# Binding a helical face of acyl carrier protein

The surface covered by this binder lay along one helix of a bacterial acyl carrier protein and the stretch that follows it. Acidic side chains clustered at the start of the helix, hydrophobic ones ran along its face, and basic ones sat toward the far end.

Target sequence: MSDQEILDKLRTILHDTFEIEVTRVTPEAQLFADLDLDSIDAVDLAIQLQKLTGKRIQPQDFKDIRSVADVISAVHRLMAV

The starting design was a 66-residue minibinder that met this surface with its first and third helices.

Starting sequence: PSPAEERERIQRAVIEALRENREKLRRLGAAGRAALADEILERVLGPEPSPSQQEIREIIKRHIAQ

All structures and effects on binding described here were computed, and none was measured. Each mutant was made from the baseline, meaning the best design up to that point, and compared with it. Substitutions always refer to the binder.

## The middle of the target helix and the patch beside it

The first mutant carried p.Gln11His in helix 1, where the glutamine had rested against target Ile47. The substitution was predicted to be beneficial and entered the baseline. In a shifted pose, the histidine kept the Ile47 contact, reached target Gln48 and hydrogen-bonded to target Asp44. Its ring probably suited this border between polar and hydrophobic surface because it can both pack and donate a hydrogen bond.

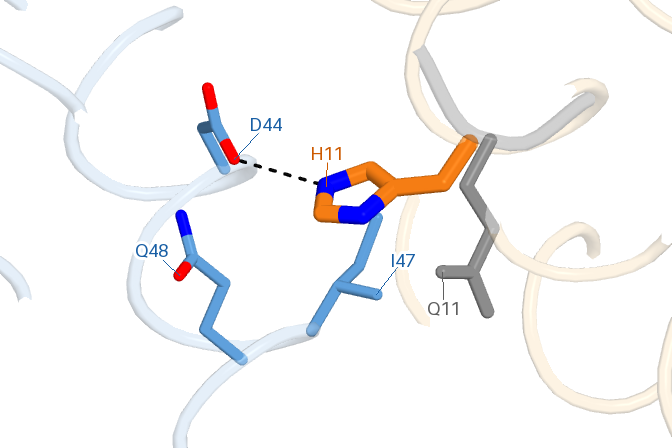
The p.Gln11His site with target Asp44, Ile47 and Gln48, the old binder laid onto the new pose (old side chain gray, new one orange, target residues blue). In every panel, a dashed line is a polar contact in that particular model; the description keeps to bonds found in a majority of the models.

Next, p.His11Tyr/p.Ile64Val replaced that histidine and shortened a helix 3 isoleucine lying on target Val43. The pair was computed to be unfavorable. The pose shifted, with the tyrosine touching only target Ile47 and the valine just grazing target Ser39. Either the lost hydrogen bond or the thinner packing could have been responsible.

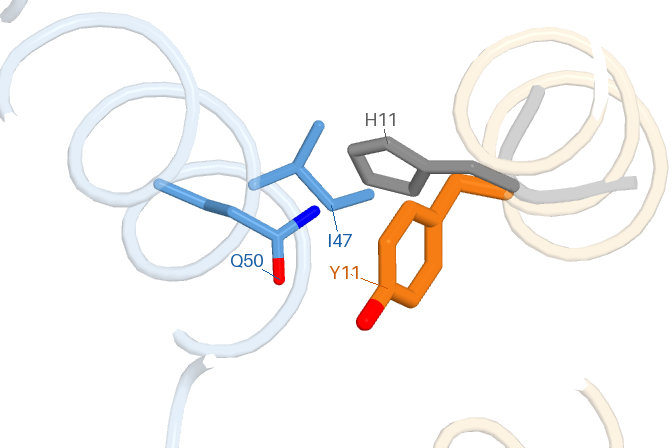
The p.His11Tyr site near target Ile47 and Gln50, with the old binder superposed on the new pose.

In helix 3, p.Ile60Val/p.Arg62Tyr altered residues that had contacted target Val43 and Pro59, respectively. This mutant was expected to enhance affinity and became the baseline. The valine scarcely reached target Val43, but binder Ile15 and Ile59 now packed there, and the tyrosine lay against target Pro59 and Phe62. An aromatic ring plausibly suited that nonpolar patch, although neither substitution was tested alone.

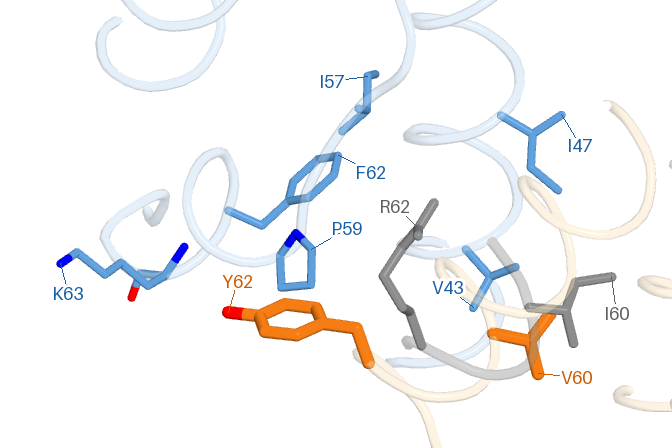
The p.Ile60Val/p.Arg62Tyr sites among target residues including Val43, Pro59, Phe62 and Lys63.

The mutant p.Leu18Tyr/p.Glu55Gln/p.His63Ile involved both helices. The leucine in helix 1 had covered target Ile40. In helix 3, the glutamate had hydrogen-bonded to target Gln50 and touched Arg56, while the histidine had sat against target Ala42, Val43 and Phe62. The combination was predicted to be strongly deleterious. No reliable binding arrangement emerged, so contacts could not explain the loss.

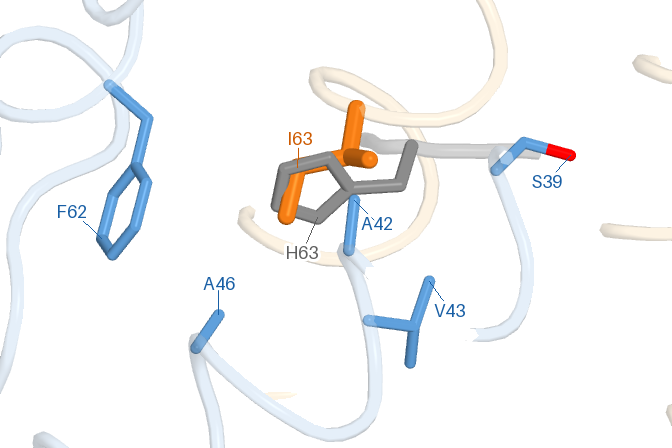
The p.His63Ile site with target Ser39, Ala42, Val43, Ala46 and Phe62.

With p.His11Arg, a longer, charged side chain replaced the histidine that spanned target Asp44, Ile47 and Gln48. The predicted effect was neutral, and the baseline kept histidine. Arginine reached the same partners and formed a salt bridge to target Asp44, suggesting that engaging these residues mattered more than having a ring.

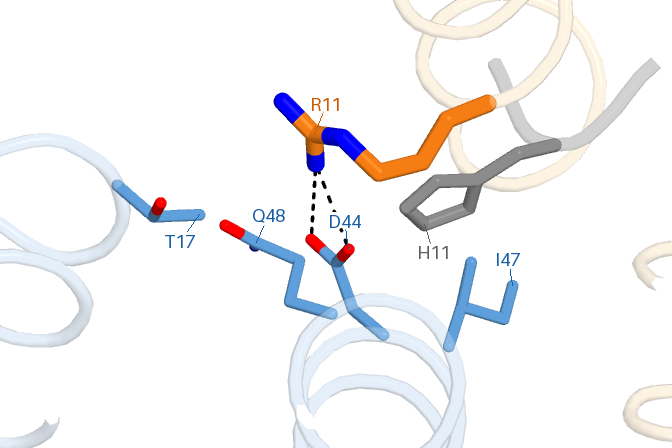
The p.His11Arg site with target Thr17, Asp44, Ile47 and Gln48.

## Around target Val43 and Asp44

One turn along helix 1, p.Ile15Asn replaced an isoleucine packed against target Val43 and Asp44. It was expected to reduce affinity. The asparagine gained a hydrogen bond to target Asp44 but left Val43, and binder His11 lost touch with target Gln48. The new polar bond apparently did not repay the lost hydrophobic packing.

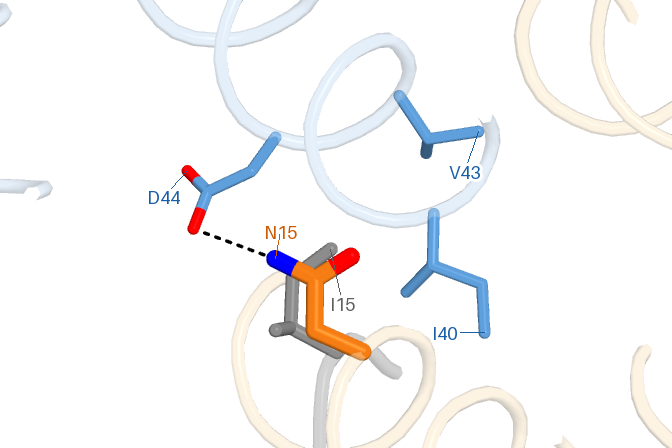
The p.Ile15Asn site beside target Ile40, Val43 and Asp44.

The same isoleucine changed in p.Ile15Pro/p.Glu55Ala/p.Ile59Tyr, along with the glutamate bonded to target Gln50 and a helix 3 isoleucine lying across target Val43, Ala46 and Ile47. This mutant was computed to be unfavorable. The tyrosine extended to target Ile57 and Phe62, but the proline lost target Val43, the alanine could not bond to target Gln50, and binder His11 lost its hydrogen bond. Proline also tends to disrupt helices, so several causes were possible.

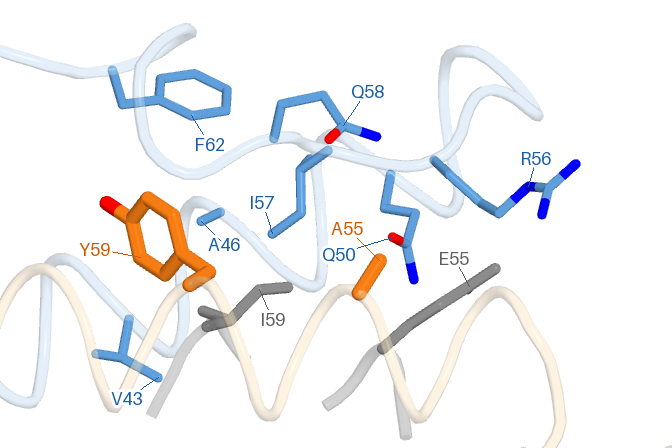
The p.Glu55Ala/p.Ile59Tyr sites with target residues including Val43, Gln50, Arg56, Ile57 and Phe62.

In p.His11Gln/p.Gln53Glu/p.Tyr62Arg, the histidine bonded to target Asp44 and the tyrosine on target Pro59 and Phe62 reverted to their starting identities, and a helix 3 glutamine with no stable partner became acidic. Together they were predicted to be deleterious. Binder Gln11 touched only target Ile47, the arginine lay against target Lys63, and the glutamate remained free. The reversions seemed the likelier cause, since both gave up contacts.

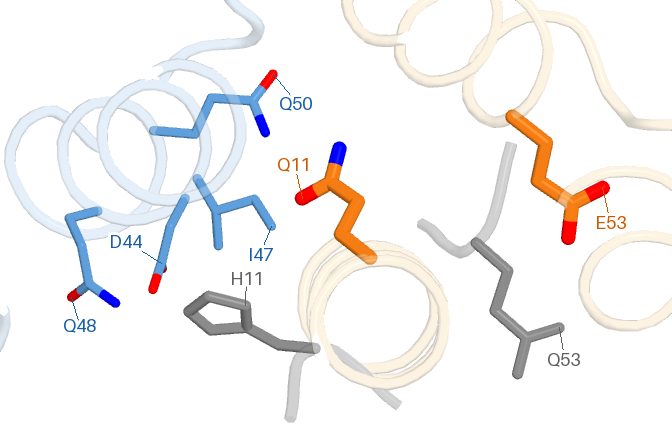
The p.His11Gln/p.Gln53Glu sites with target Asp44, Ile47, Gln48 and Gln50.

The helix 3 pair p.Ile59Lys/p.His63Ser replaced residues that together covered target Ala42, Val43, Ala46, Ile47 and Phe62. Reduced affinity was expected for this mutant. The lysine turned toward target Ile57 and hydrogen-bonded to Gln50, while the serine retained only target Val43. A charged chain and a small polar one probably covered this hydrophobic surface poorly.

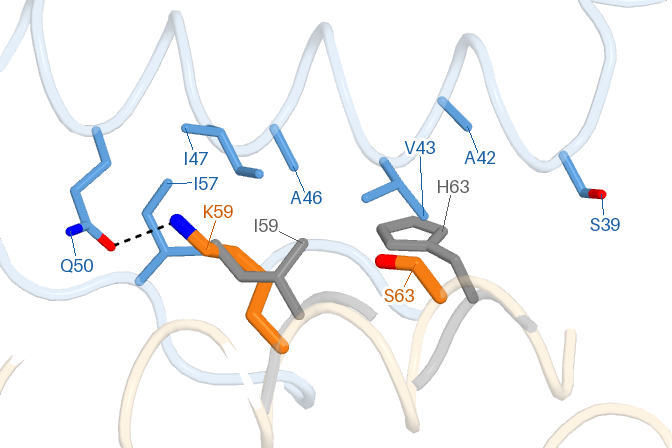
The p.Ile59Lys/p.His63Ser sites with target residues including Ala42, Val43, Ala46, Gln50 and Ile57.

## The acidic end and target Ile40

The substitution p.Leu18Ile exchanged the leucine on target Ile40 for its isomer. It was computed to be unfavorable. The isoleucine still touched Ile40, but the binder adopted a different pose. Branching closer to the backbone may have altered the fit, although the local contact alone did not explain the result.

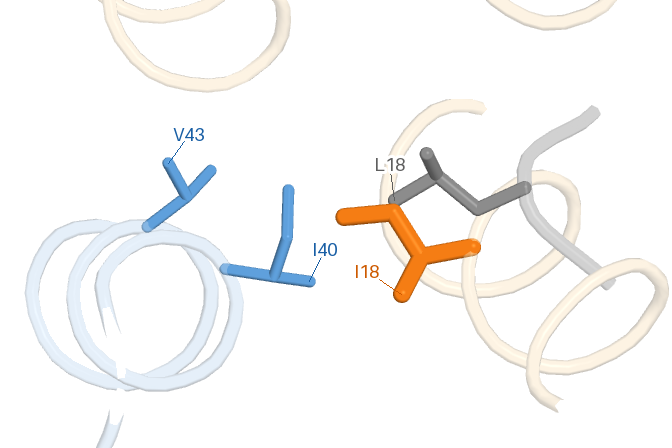
The p.Leu18Ile site near target Ile40 and Val43, with the old binder superposed on the new pose.

Helix 1 changed at two arginines in p.Arg7Asn/p.Arg22Tyr. The first had only brushed target Gln50, whereas the second had formed a salt bridge with target Asp38 and leaned on Ile40. The mutant was predicted to be deleterious. It docked differently, with the asparagine grazing target Gln50 and Lys51 and the tyrosine finding no lasting partner. Loss of the salt bridge was a plausible cause, though not an isolated one.

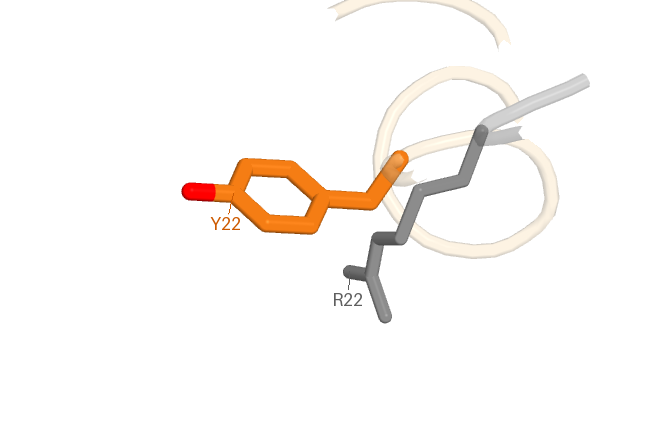
The p.Arg22Tyr site, with the old binder superposed on the new pose and no target residue near enough to draw.

## From target Ile47 to the basic edge

The mutant p.His11Gln/p.Glu55Asp/p.Ile56Leu altered the histidine bonded to target Asp44, the glutamate beside target Gln50 and Arg56, and a helix 3 isoleucine on target Ile47. Affinity was expected to stay about the same, and the baseline was retained. The glutamine and leucine each touched only target Ile47, while the aspartate left Gln50 and formed a salt bridge with target Arg56. That charge pair may have offset the loss of the histidine's contacts.

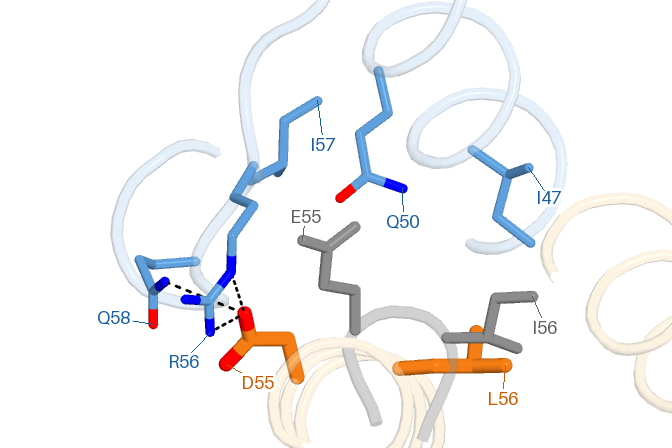
The p.Glu55Asp/p.Ile56Leu sites with target Ile47, Gln50, Arg56, Ile57 and Gln58.

In p.Ser52Tyr/p.Glu55Asp, the same glutamate was shortened, and a helix 3 serine with no consistent contact became aromatic. Computed to be favorable, this mutant became the baseline. The aspartate paired with target Arg56 while keeping the hydrogen bond to target Gln50, and the new tyrosine lightly touched target Ile47 and Gln50. Binder Tyr62 also gained a hydrogen bond to the backbone of target Phe62. The shorter acid may have placed its charge better, but the two substitutions' shares could not be separated.

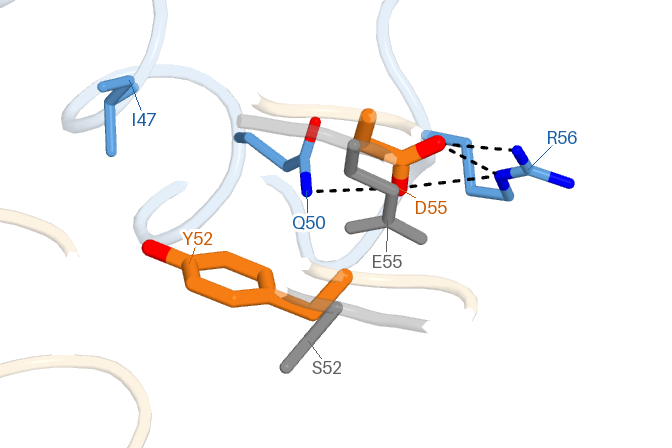
The p.Ser52Tyr/p.Glu55Asp sites beside target Ile47, Gln50 and Arg56.

Next came p.Glu6Arg/p.Glu58Gln/p.Tyr62Phe. Binder Glu6 in helix 1 had lacked a regular partner, and Glu58 in helix 3 had skimmed target Gln58 and Pro59. The tyrosine had packed against target Pro59 and Phe62 and hydrogen-bonded to the target backbone at Phe62 and Lys63. The set was predicted to be beneficial and was carried forward. The glutamine settled on target Pro59, the phenylalanine covered target Pro59, Phe62 and Lys63, and the arginine made no persistent contact. The tyrosine's hydrogen bonds thus seemed dispensable here. Closer packing may have helped, as may a more positive binder facing an acidic protein.

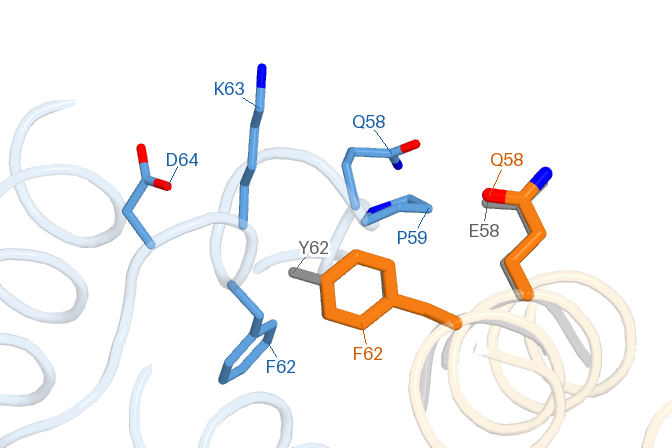
The p.Glu58Gln/p.Tyr62Phe sites with target Gln58, Pro59, Phe62, Lys63 and Asp64.

Back in helix 1, p.His11Gln/p.Ile15Leu replaced the histidine on target Asp44, Ile47 and Gln48 and the isoleucine on target Val43 and Asp44. The pair was expected to reduce affinity. The leucine kept the isoleucine's partners and added target Ile47, while the glutamine touched Ile47 and hydrogen-bonded to target Lys51. These gains apparently did not make up for the histidine's contacts.

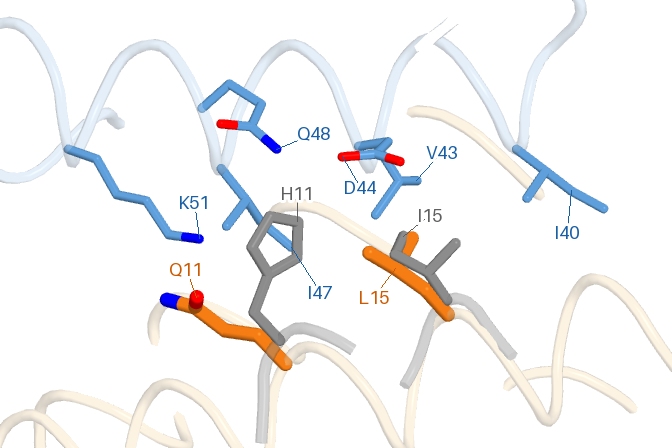
The p.His11Gln/p.Ile15Leu sites with target residues including Val43, Asp44, Ile47, Gln48 and Lys51.

Made alone, p.His11Gln changed only the residue spanning target Asp44, Ile47 and Gln48. It was computed to be highly unfavorable. The glutamine kept just target Ile47, and binder Ile56 lost its own contact with that residue. This supported a role for the contacts with target Asp44 and Gln48, and suggested that accompanying substitutions or a different baseline had softened the same reversion earlier.

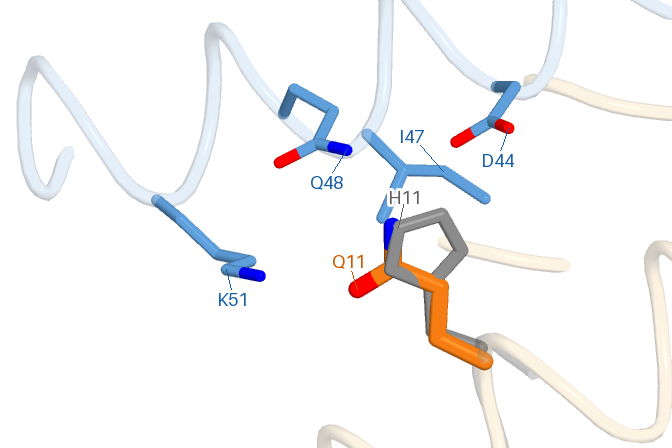
The p.His11Gln site with target Asp44, Ile47, Gln48 and Lys51.

The substitution p.Tyr52Glu put an acid in place of the ring that had lightly touched target Ile47 and Gln50. A large reduction in affinity was predicted. The glutamate held no stable contact, but losing such light contacts hardly explained the size of the effect. Added negative charge near an acidic target might have contributed.

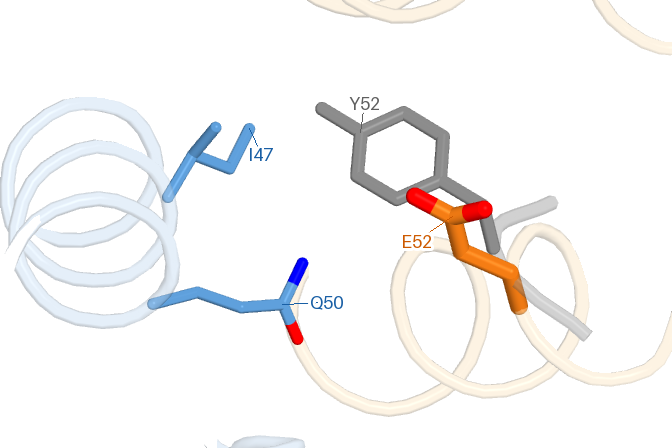
The p.Tyr52Glu site near target Ile47 and Gln50.

## The whole interface

The best design overall was the last baseline, p.Glu6Arg/p.Gln11His/p.Ser52Tyr/p.Glu55Asp/p.Glu58Gln/p.Ile60Val/p.Arg62Phe relative to the start. It was computed to be far more favorable than the starting design, and its interface was predicted with confidence.

Final sequence: PSPAERRERIHRAVIEALRENREKLRRLGAAGRAALADEILERVLGPEPSPYQQDIRQIVKFHIAQ

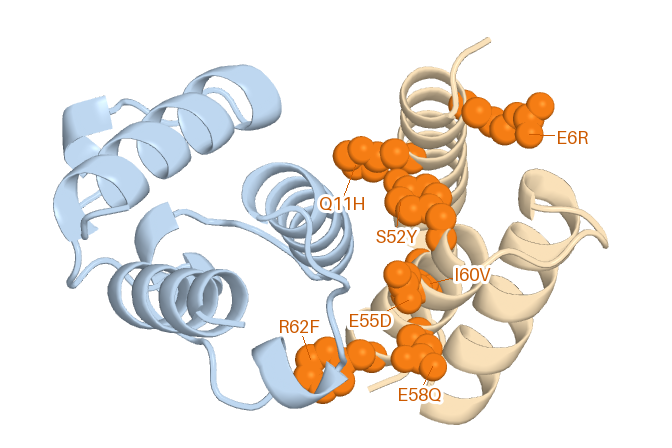
The final complex, with the target pale blue, the binder pale orange and the side chains that differ from the start as orange spheres.

On binder helix 1, the predictions favored a residue at position 11 that bonded to target Asp44 while packing against Ile47 and Gln48, as histidine and arginine did. They also favored hydrophobic Ile15 over target Val43 and Leu18 over target Ile40. Binder arginines 12, 19, 22 and 26 complemented the acidic cluster of target Asp38, Asp41 and Asp44, although only Arg22 was ever varied.

On helix 3, where the evidence came mostly from combined substitutions, the favored designs kept binder Ile59 and His63 over the hydrophobic surface around target Val43. They placed aspartate at position 55 beside target Gln50 and Arg56, tyrosine at 52, and glutamine at 58 with an aromatic ring at 62 against target Pro59.

Taken singly, the choices predicted to weaken binding were glutamine at binder position 11, asparagine at 15, isoleucine at 18 and glutamate at 52. With less certainty, the predictions also argued against putting proline within helix 1, removing the arginine paired with target Asp38, or placing charged or small polar side chains over the target's hydrophobic center.